Biochemist: The target is a TPM domain-containing protein from Actinomycetes.

Target sequence: MPTTALSAAERAALDVTIRTAEQRCRAEISVFVGAASGDPRDFATSLHNTLVLPARSILIMVDPDRRVVEIVTGGHTRQLLTDDESAQAVAAMTERFAAGDLSGGLTRGIELLGDLAKD

Starting minibinder: GKKKVRFFRISVLTSDGDFFSFPKAVVMMEDDDEEVEEELLEEYLDGVRKAFPNIVELEVVPLPPDENAAEEAIKSNNSPEEARRPIEVLQ

Computed backbone of the complex, before any changes:
């Protein structure tokens, strides 16, 4: 049986969190949780490049086993969210991840991005 | 011709436990019917299945209309390669 980092209930709650954040900002949010192949930044960038609207997208990639978080923005979302603001979201998430709270970290990070990336 | 857009959220869970949640916009001509929508969506999902050959759950949820996102999706669709790109990085 495969083991997932997020339960079905946690995945459903994440979907609600993403939707709420997207209503607060003019960005689309995508989330990957799992094992990154190769370099985490390159992997996250490749995921971001597969999105339909990369310029309008923020991608959050979390690899819990490697303890890595990457946030990738596009051309439009880079105007909404500075590197420092992205780092704030990463710090908020990793504080919770270090305490063993993956779902809570994602929730806090996504909510913060929704607040930071608004017009 | 005049275009219309339908939005979906797609979630993928693999047998290895990887989870990916992302939005998808389907851009159509205004006179295209539901059969065209289904065909475009299934063609895209086939690309997703190729990118993730070990999918154990695939969920597609319709999203509400969003006029600003629709305008951007139509602009991006003027580059057809981007509008139909499969998820290749995870192959």
């Amino acid at each position: 049986m495969p083991t997932t980092a997020l339960s079905a209930a946690e995945r459903a709650a994440l979907d609600v969190t993403i939707r709420t954040a997207e209503q607060r900002c003019r960005a689309e949010i995508s989330v990957f949780v799992g094992a990154a192949s190769g370099d985490p930044r390159d992997f996250a960038t490749s995921l971001h490049n597969t999105l339909v609207l990369p310029a309008r997208s923020i991608l959050i990639m979390v690899d819990p086993d490697r303890r890595v978080v990457e946030i990738v923005t596009g051309g439009h979302t880079r105007q909404l969210l500075t590197d420092d603001e992205s780092a704030q979201a990463v710090a908020a998430m990793t504080e919770r991840f270090a305490a063993g709270d993956l779902s809570g970290g994602l929730t806090r990070g996504i909510e913060l991005l929704g607040d930071l990336a608004k017009d | 011709g005049k275009k219309k857009v339908r939005f979906f959220r797609i979630s993928v869970l693999t047998s290895d436990g990887d989870f990916f949640s992302f939005p998808k916009a389907v851009v159509m001509m205004e006179d295209d019917d539901e059969e065209v929508e289904e065909e475009l969506l299934e063609e895209y999902l086939d690309g997703v299945r190729k990118a993730f050959p070990n999918i154990v759950e695939l969920e597609v949820v319709p999203l509400p209309p969003d006029e600003n996102a629709a305008e951007e999706a139509i602009k991006s669709n003027n580059s057809p390669e981007e509008a139909r790109r499969p998820i290749e990085v995870l192959q």

All structures and effects here come from computational prediction, and none has been confirmed by experiment.

What does F20S+E57Q do to the starting binder, our reference?

Structural biologist: Binder F20, on strand 2, lies against target V31, F32, L47 and L59, while E57, on strand 3, forms a salt bridge with target R11. Predicted affinity is far lower. The mutant cannot be placed reliably, probably because it gives up both hydrophobic burial and a charge pair, though their shares are unknown.

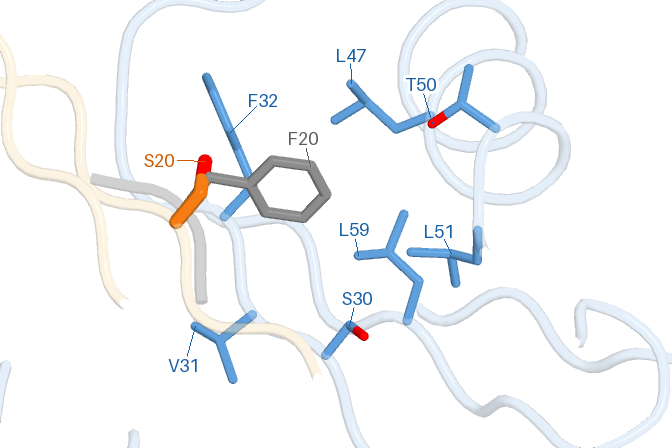
F20S near target V31, F32, L47 and L59, with the old side chain gray, the new one orange and target residues blue. These views use one predicted model apiece and draw its polar contacts as dashes; the text follows the consensus of the predictions, so the two can differ.

Biochemist: What about L13E+N68K?

Structural biologist: Binder L13, on strand 1, touches target T4, and N68, on helix 2, touches target R26. The predicted effect is negative. E13 pairs with target R11 while binder E57 loses that bridge, so one charge pair may simply displace another. K68 finds no lasting partner, perhaps repelled by target R26.

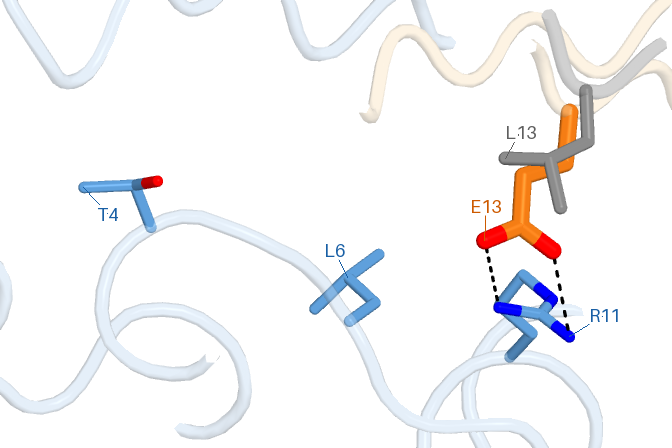
L13E beside target T4, L6 and R11.

Biochemist: And R9Y+N68I?

Structural biologist: Binder R9, on strand 1, bridges to target E22 and hydrogen-bonds to the target's I29 backbone; N68 meets target R26. Predicted affinity is lower. Y9 rests against target R19 instead, and I68 only grazes R26. Losing arginine's polar bonds is a plausible cause, but neither replacement is isolated.

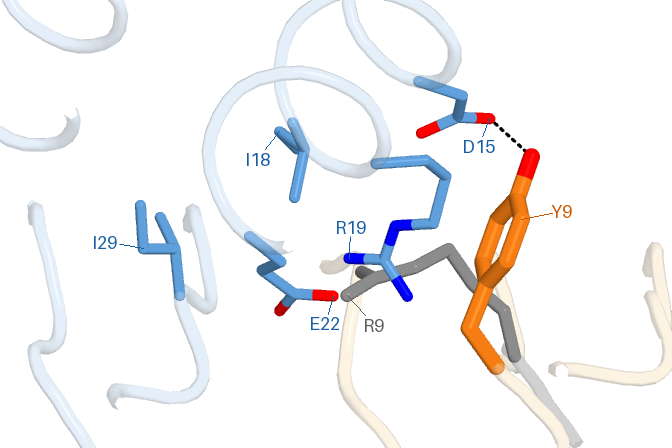
R9Y among target R19, E22 and I29.

Biochemist: How does E88A+L90F compare?

Structural biologist: In binder helix 3, E88 has no consistent partner, while L90 contacts target F43 and L47. Predicted affinity is about the same. The binder shifts, with A88 brushing target I71 and S86, and F90 brushing target V69 and V90. These faint contacts don't explain the tolerance.

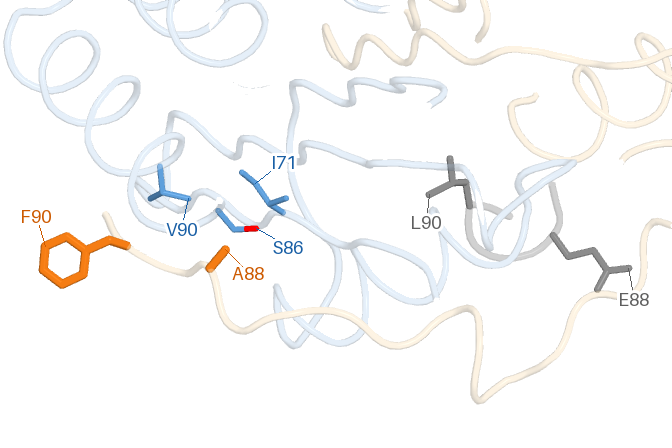
E88A+L90F near target I71, S86 and V90, with the old binder overlaid on the new pose.

Biochemist: What happens with A73F?

Structural biologist: Binder A73, on helix 2, just reaches target L53. The predicted effect is neutral. The ring covers target V52 and L53, so extra contact with this loop apparently adds little.

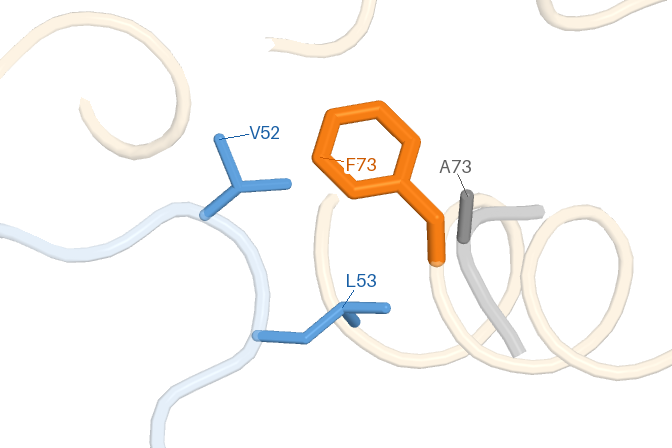
A73F beside target V52 and L53.

Biochemist: And next door, E72Q?

Structural biologist: Binder E72 leans on target R56. Predicted affinity is essentially unchanged. Glutamine keeps that contact, suggesting the negative charge is dispensable here.

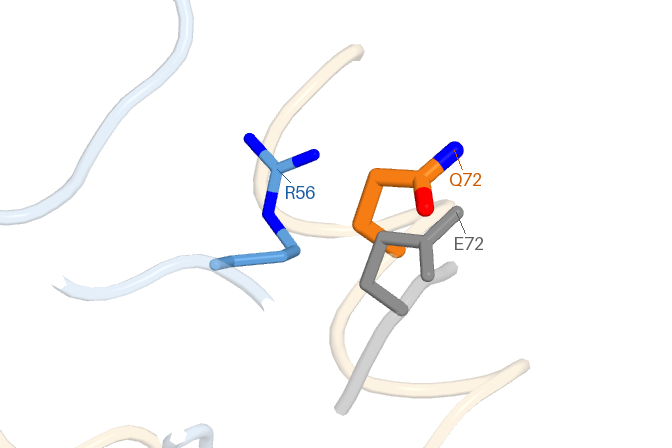
E72Q beside target R56.

Biochemist: What does F22D do?

Structural biologist: Binder F22, on strand 2, sits against target L51. This mutant has lower predicted affinity. D22 still touches L51 and hydrogen-bonds to target S30, but the binder moves. Despite new contacts elsewhere, its R9 loses target E22 and I29, and its F20 leaves target V31. A charge beside leucine may unsettle the arrangement.

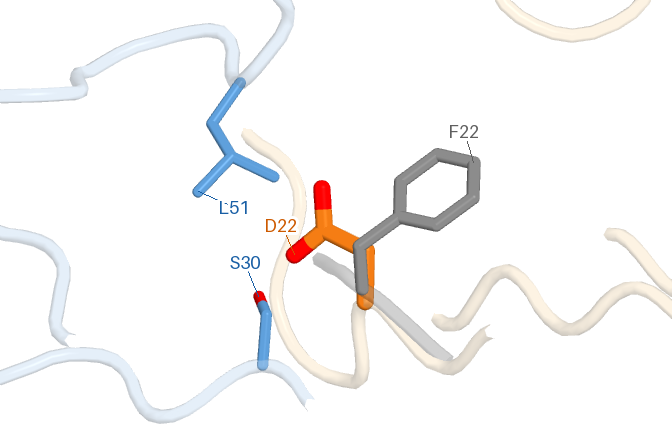
F22D with target S30 and L51.

Biochemist: How about D18V+E82N?

Structural biologist: Binder D18, on strand 2, touches target F32 and G34 and hydrogen-bonds to the A35 backbone. E82, on helix 3, skims target V52. Predicted affinity is higher, making this the reference. V18 contacts target F32, N82 has no regular partner, and binder D66 gains a bridge to target R56. Valine may suit both the strand and its aromatic neighbor, though either replacement could be responsible.

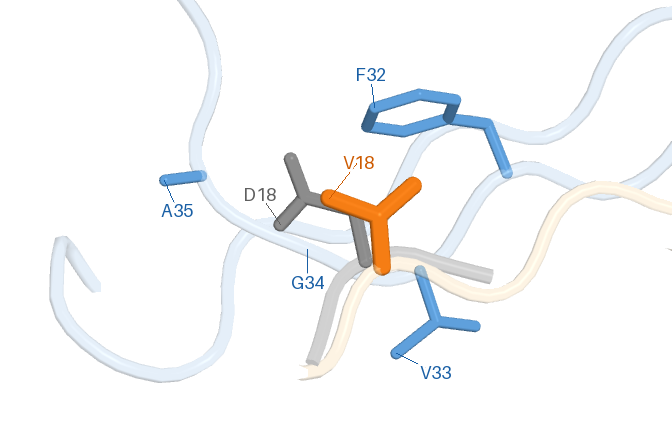
D18V near target F32, G34 and A35.

Biochemist: What comes of D16L+L63M?

Structural biologist: Both lie in binder loops, D16 grazing target T3 and L63 resting on target R19. The predicted effect is negative. L16 remains marginal, M63 only brushes target E22, and binder D66 loses its bridge. That loss and the missing R19 contact may account for it.

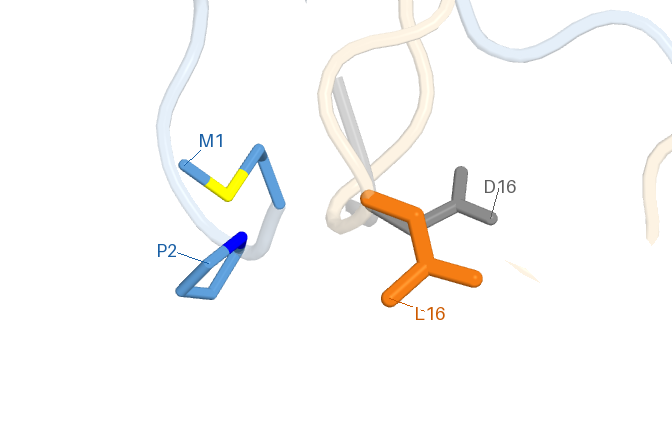
D16L near target M1 and P2.

Biochemist: And F22E?

Structural biologist: In this reference, binder F22 lightly contacts target S30 and L51. Predicted affinity comes out lower. E22 makes similarly light contacts, while binder L90 loses target L47. Together with F22D, this suggests the site disfavors an acidic side chain.

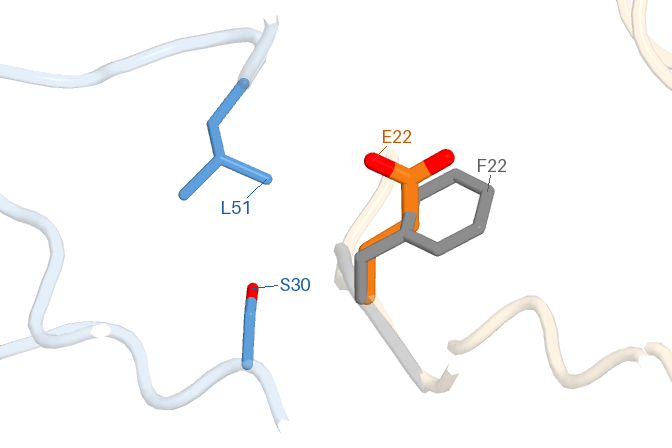
F22E with target S30 and L51.

Biochemist: What about P86L?

Structural biologist: Binder P86, in helix 3, makes no persistent target contact. The predicted effect is positive, and this mutant becomes the reference. L86 reaches target T50, and binder F22 settles against target L51. Leucine probably supplies useful nonpolar surface and may suit the helix better than proline.

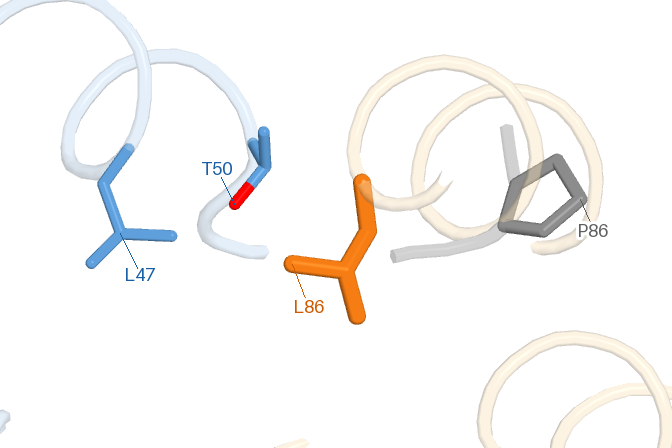
P86L near target L47 and T50, with the old binder overlaid on the new pose.

Biochemist: How does P23F fare?

Structural biologist: Binder P23, on strand 2, meets target E28 and V52. Predicted affinity holds about level. Phenylalanine keeps both and adds target L53, again suggesting little reward for covering that loop.

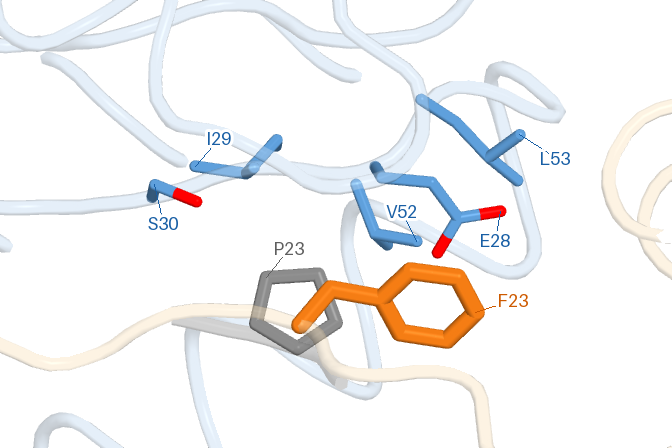
P23F beside target E28, V52 and L53.

Biochemist: And N78S?

Structural biologist: Binder N78, in a loop, touches target V52 and hydrogen-bonds to its backbone. The predicted effect is neutral. The shorter serine only skims V52, so that bond seems expendable, perhaps because water can substitute.

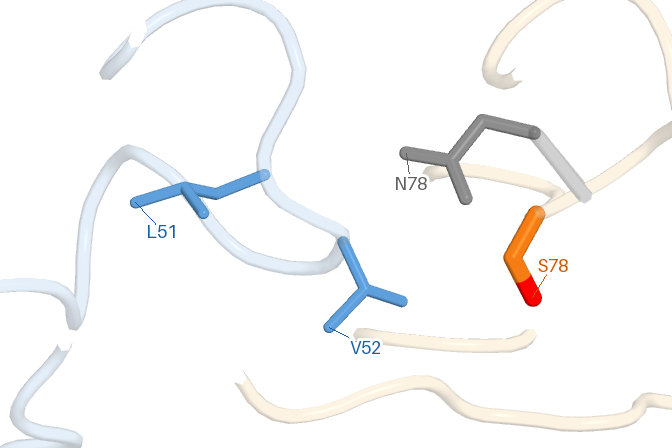
N78S near target L51 and V52.

Biochemist: What does K24H+N68D do?

Structural biologist: Binder K24, on strand 2, grazes target V52, and N68 now just brushes target R26 and R56. Predicted affinity is higher, so both replacements join the reference. H24 stays peripheral, whereas D68 forms a salt bridge with target R26. That pairing is the likelier contributor, although it is not tested alone.

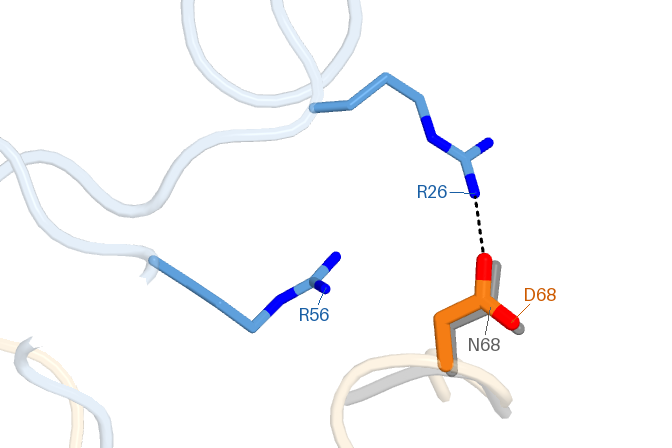
N68D with target R26 and R56.

Biochemist: What about L13P+A25R?

Structural biologist: Binder L13 contacts target T4 and R11, and A25, on strand 2, just reaches target V52. The predicted effect is negative. R25 bridges to target E28 and lies along V52 and L53, but P13 keeps only R11, and binder E57 loses its bridge. Proline lacks a backbone amide hydrogen and may disturb strand 1, outweighing any benefit from arginine.

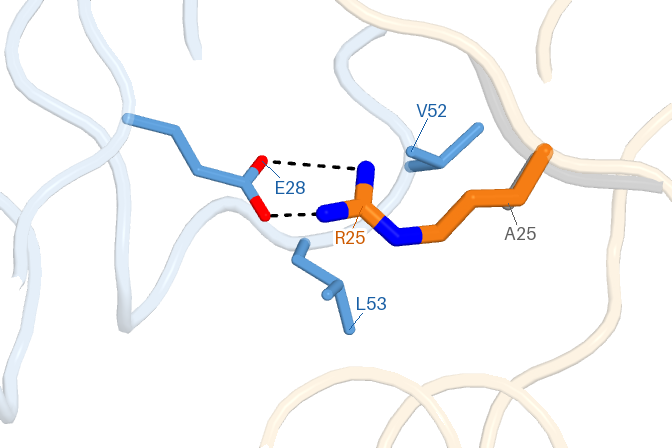
A25R near target E28, V52 and L53.

Biochemist: How does A25L+D68Y compare?

Structural biologist: Binder A25 skims target V52, and D68 pairs with target R26. Predicted affinity is about the same. L25 contacts target V52 and L53, while Y68 lies against target R26 and R56. Aromatic contact with the arginines may substitute for the salt bridge, or the replacements may offset each other.

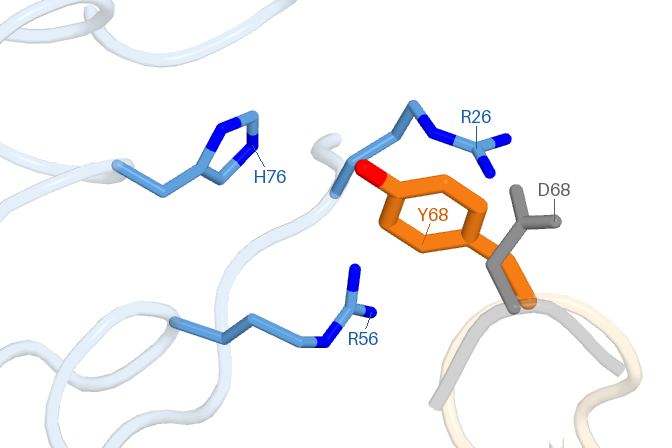
D68Y among target R26, R56 and H76.

Biochemist: And H24Y?

Structural biologist: Binder H24 has only glancing contact with target V52. The predicted effect is neutral. Tyrosine engages V52 more fully, but binder N82 loses a contact it has acquired with target T50, possibly an even trade.

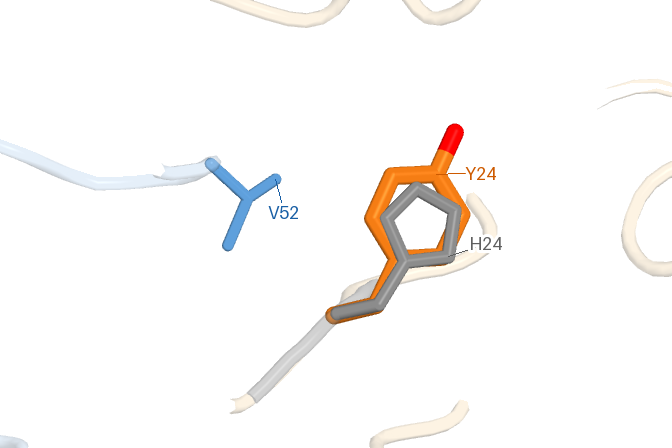
H24Y beside target V52.

Biochemist: Which design is best overall?

Structural biologist: The one carrying D18V+K24H+N68D+E82N+P86L. Its predicted affinity is far higher than the starting binder's, and its interface is modelled with confidence.

Final sequence: GKKKVRFFRISVLTSDGVFFSFPHAVVMMEDDDEEVEEELLEEYLDGVRKAFPNIVELEVVPLPPDEDAAEEAIKSNNSPENARRLIEVLQ

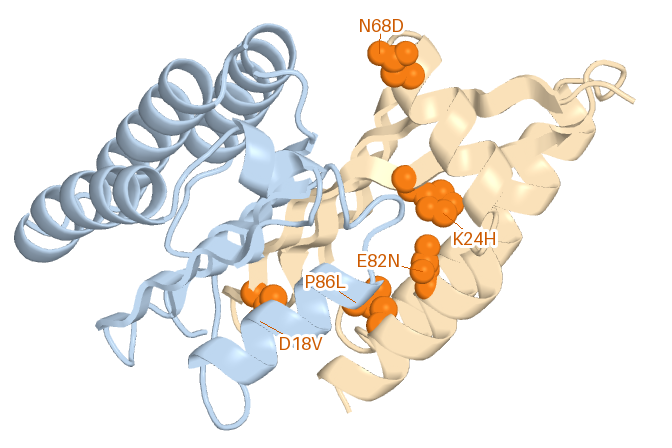
The final complex, with the target pale blue, the binder pale orange and side chains that differ from the start as orange spheres.

Biochemist: So what does this target want from a binder?

Structural biologist: The predictions favor strand pairing, with the backbones of binder F19 and S21 hydrogen-bonded to target V33 and V31. Nonpolar side chains surround that pairing: V18 against target F32, F19 against target R11 and L14, F20 against target V31, F32 and L47, and F22 against target L51. Binder helix 3 adds leucine at 86 for target T50, with V89 and L90 by target F43.

Around this core, they favor complementary charges: binder R9, E57 and D68 facing target E22, R11 and R26, respectively, although tyrosine at 68 is tolerated alongside A25L.

They disfavor acids at binder position 22. Judging from paired replacements only, they also argue against a small polar residue at 20, glutamate or proline at 13, and giving up R9, E57 or L63. Extra bulk against target V52 and L53 brings no evident predicted gain.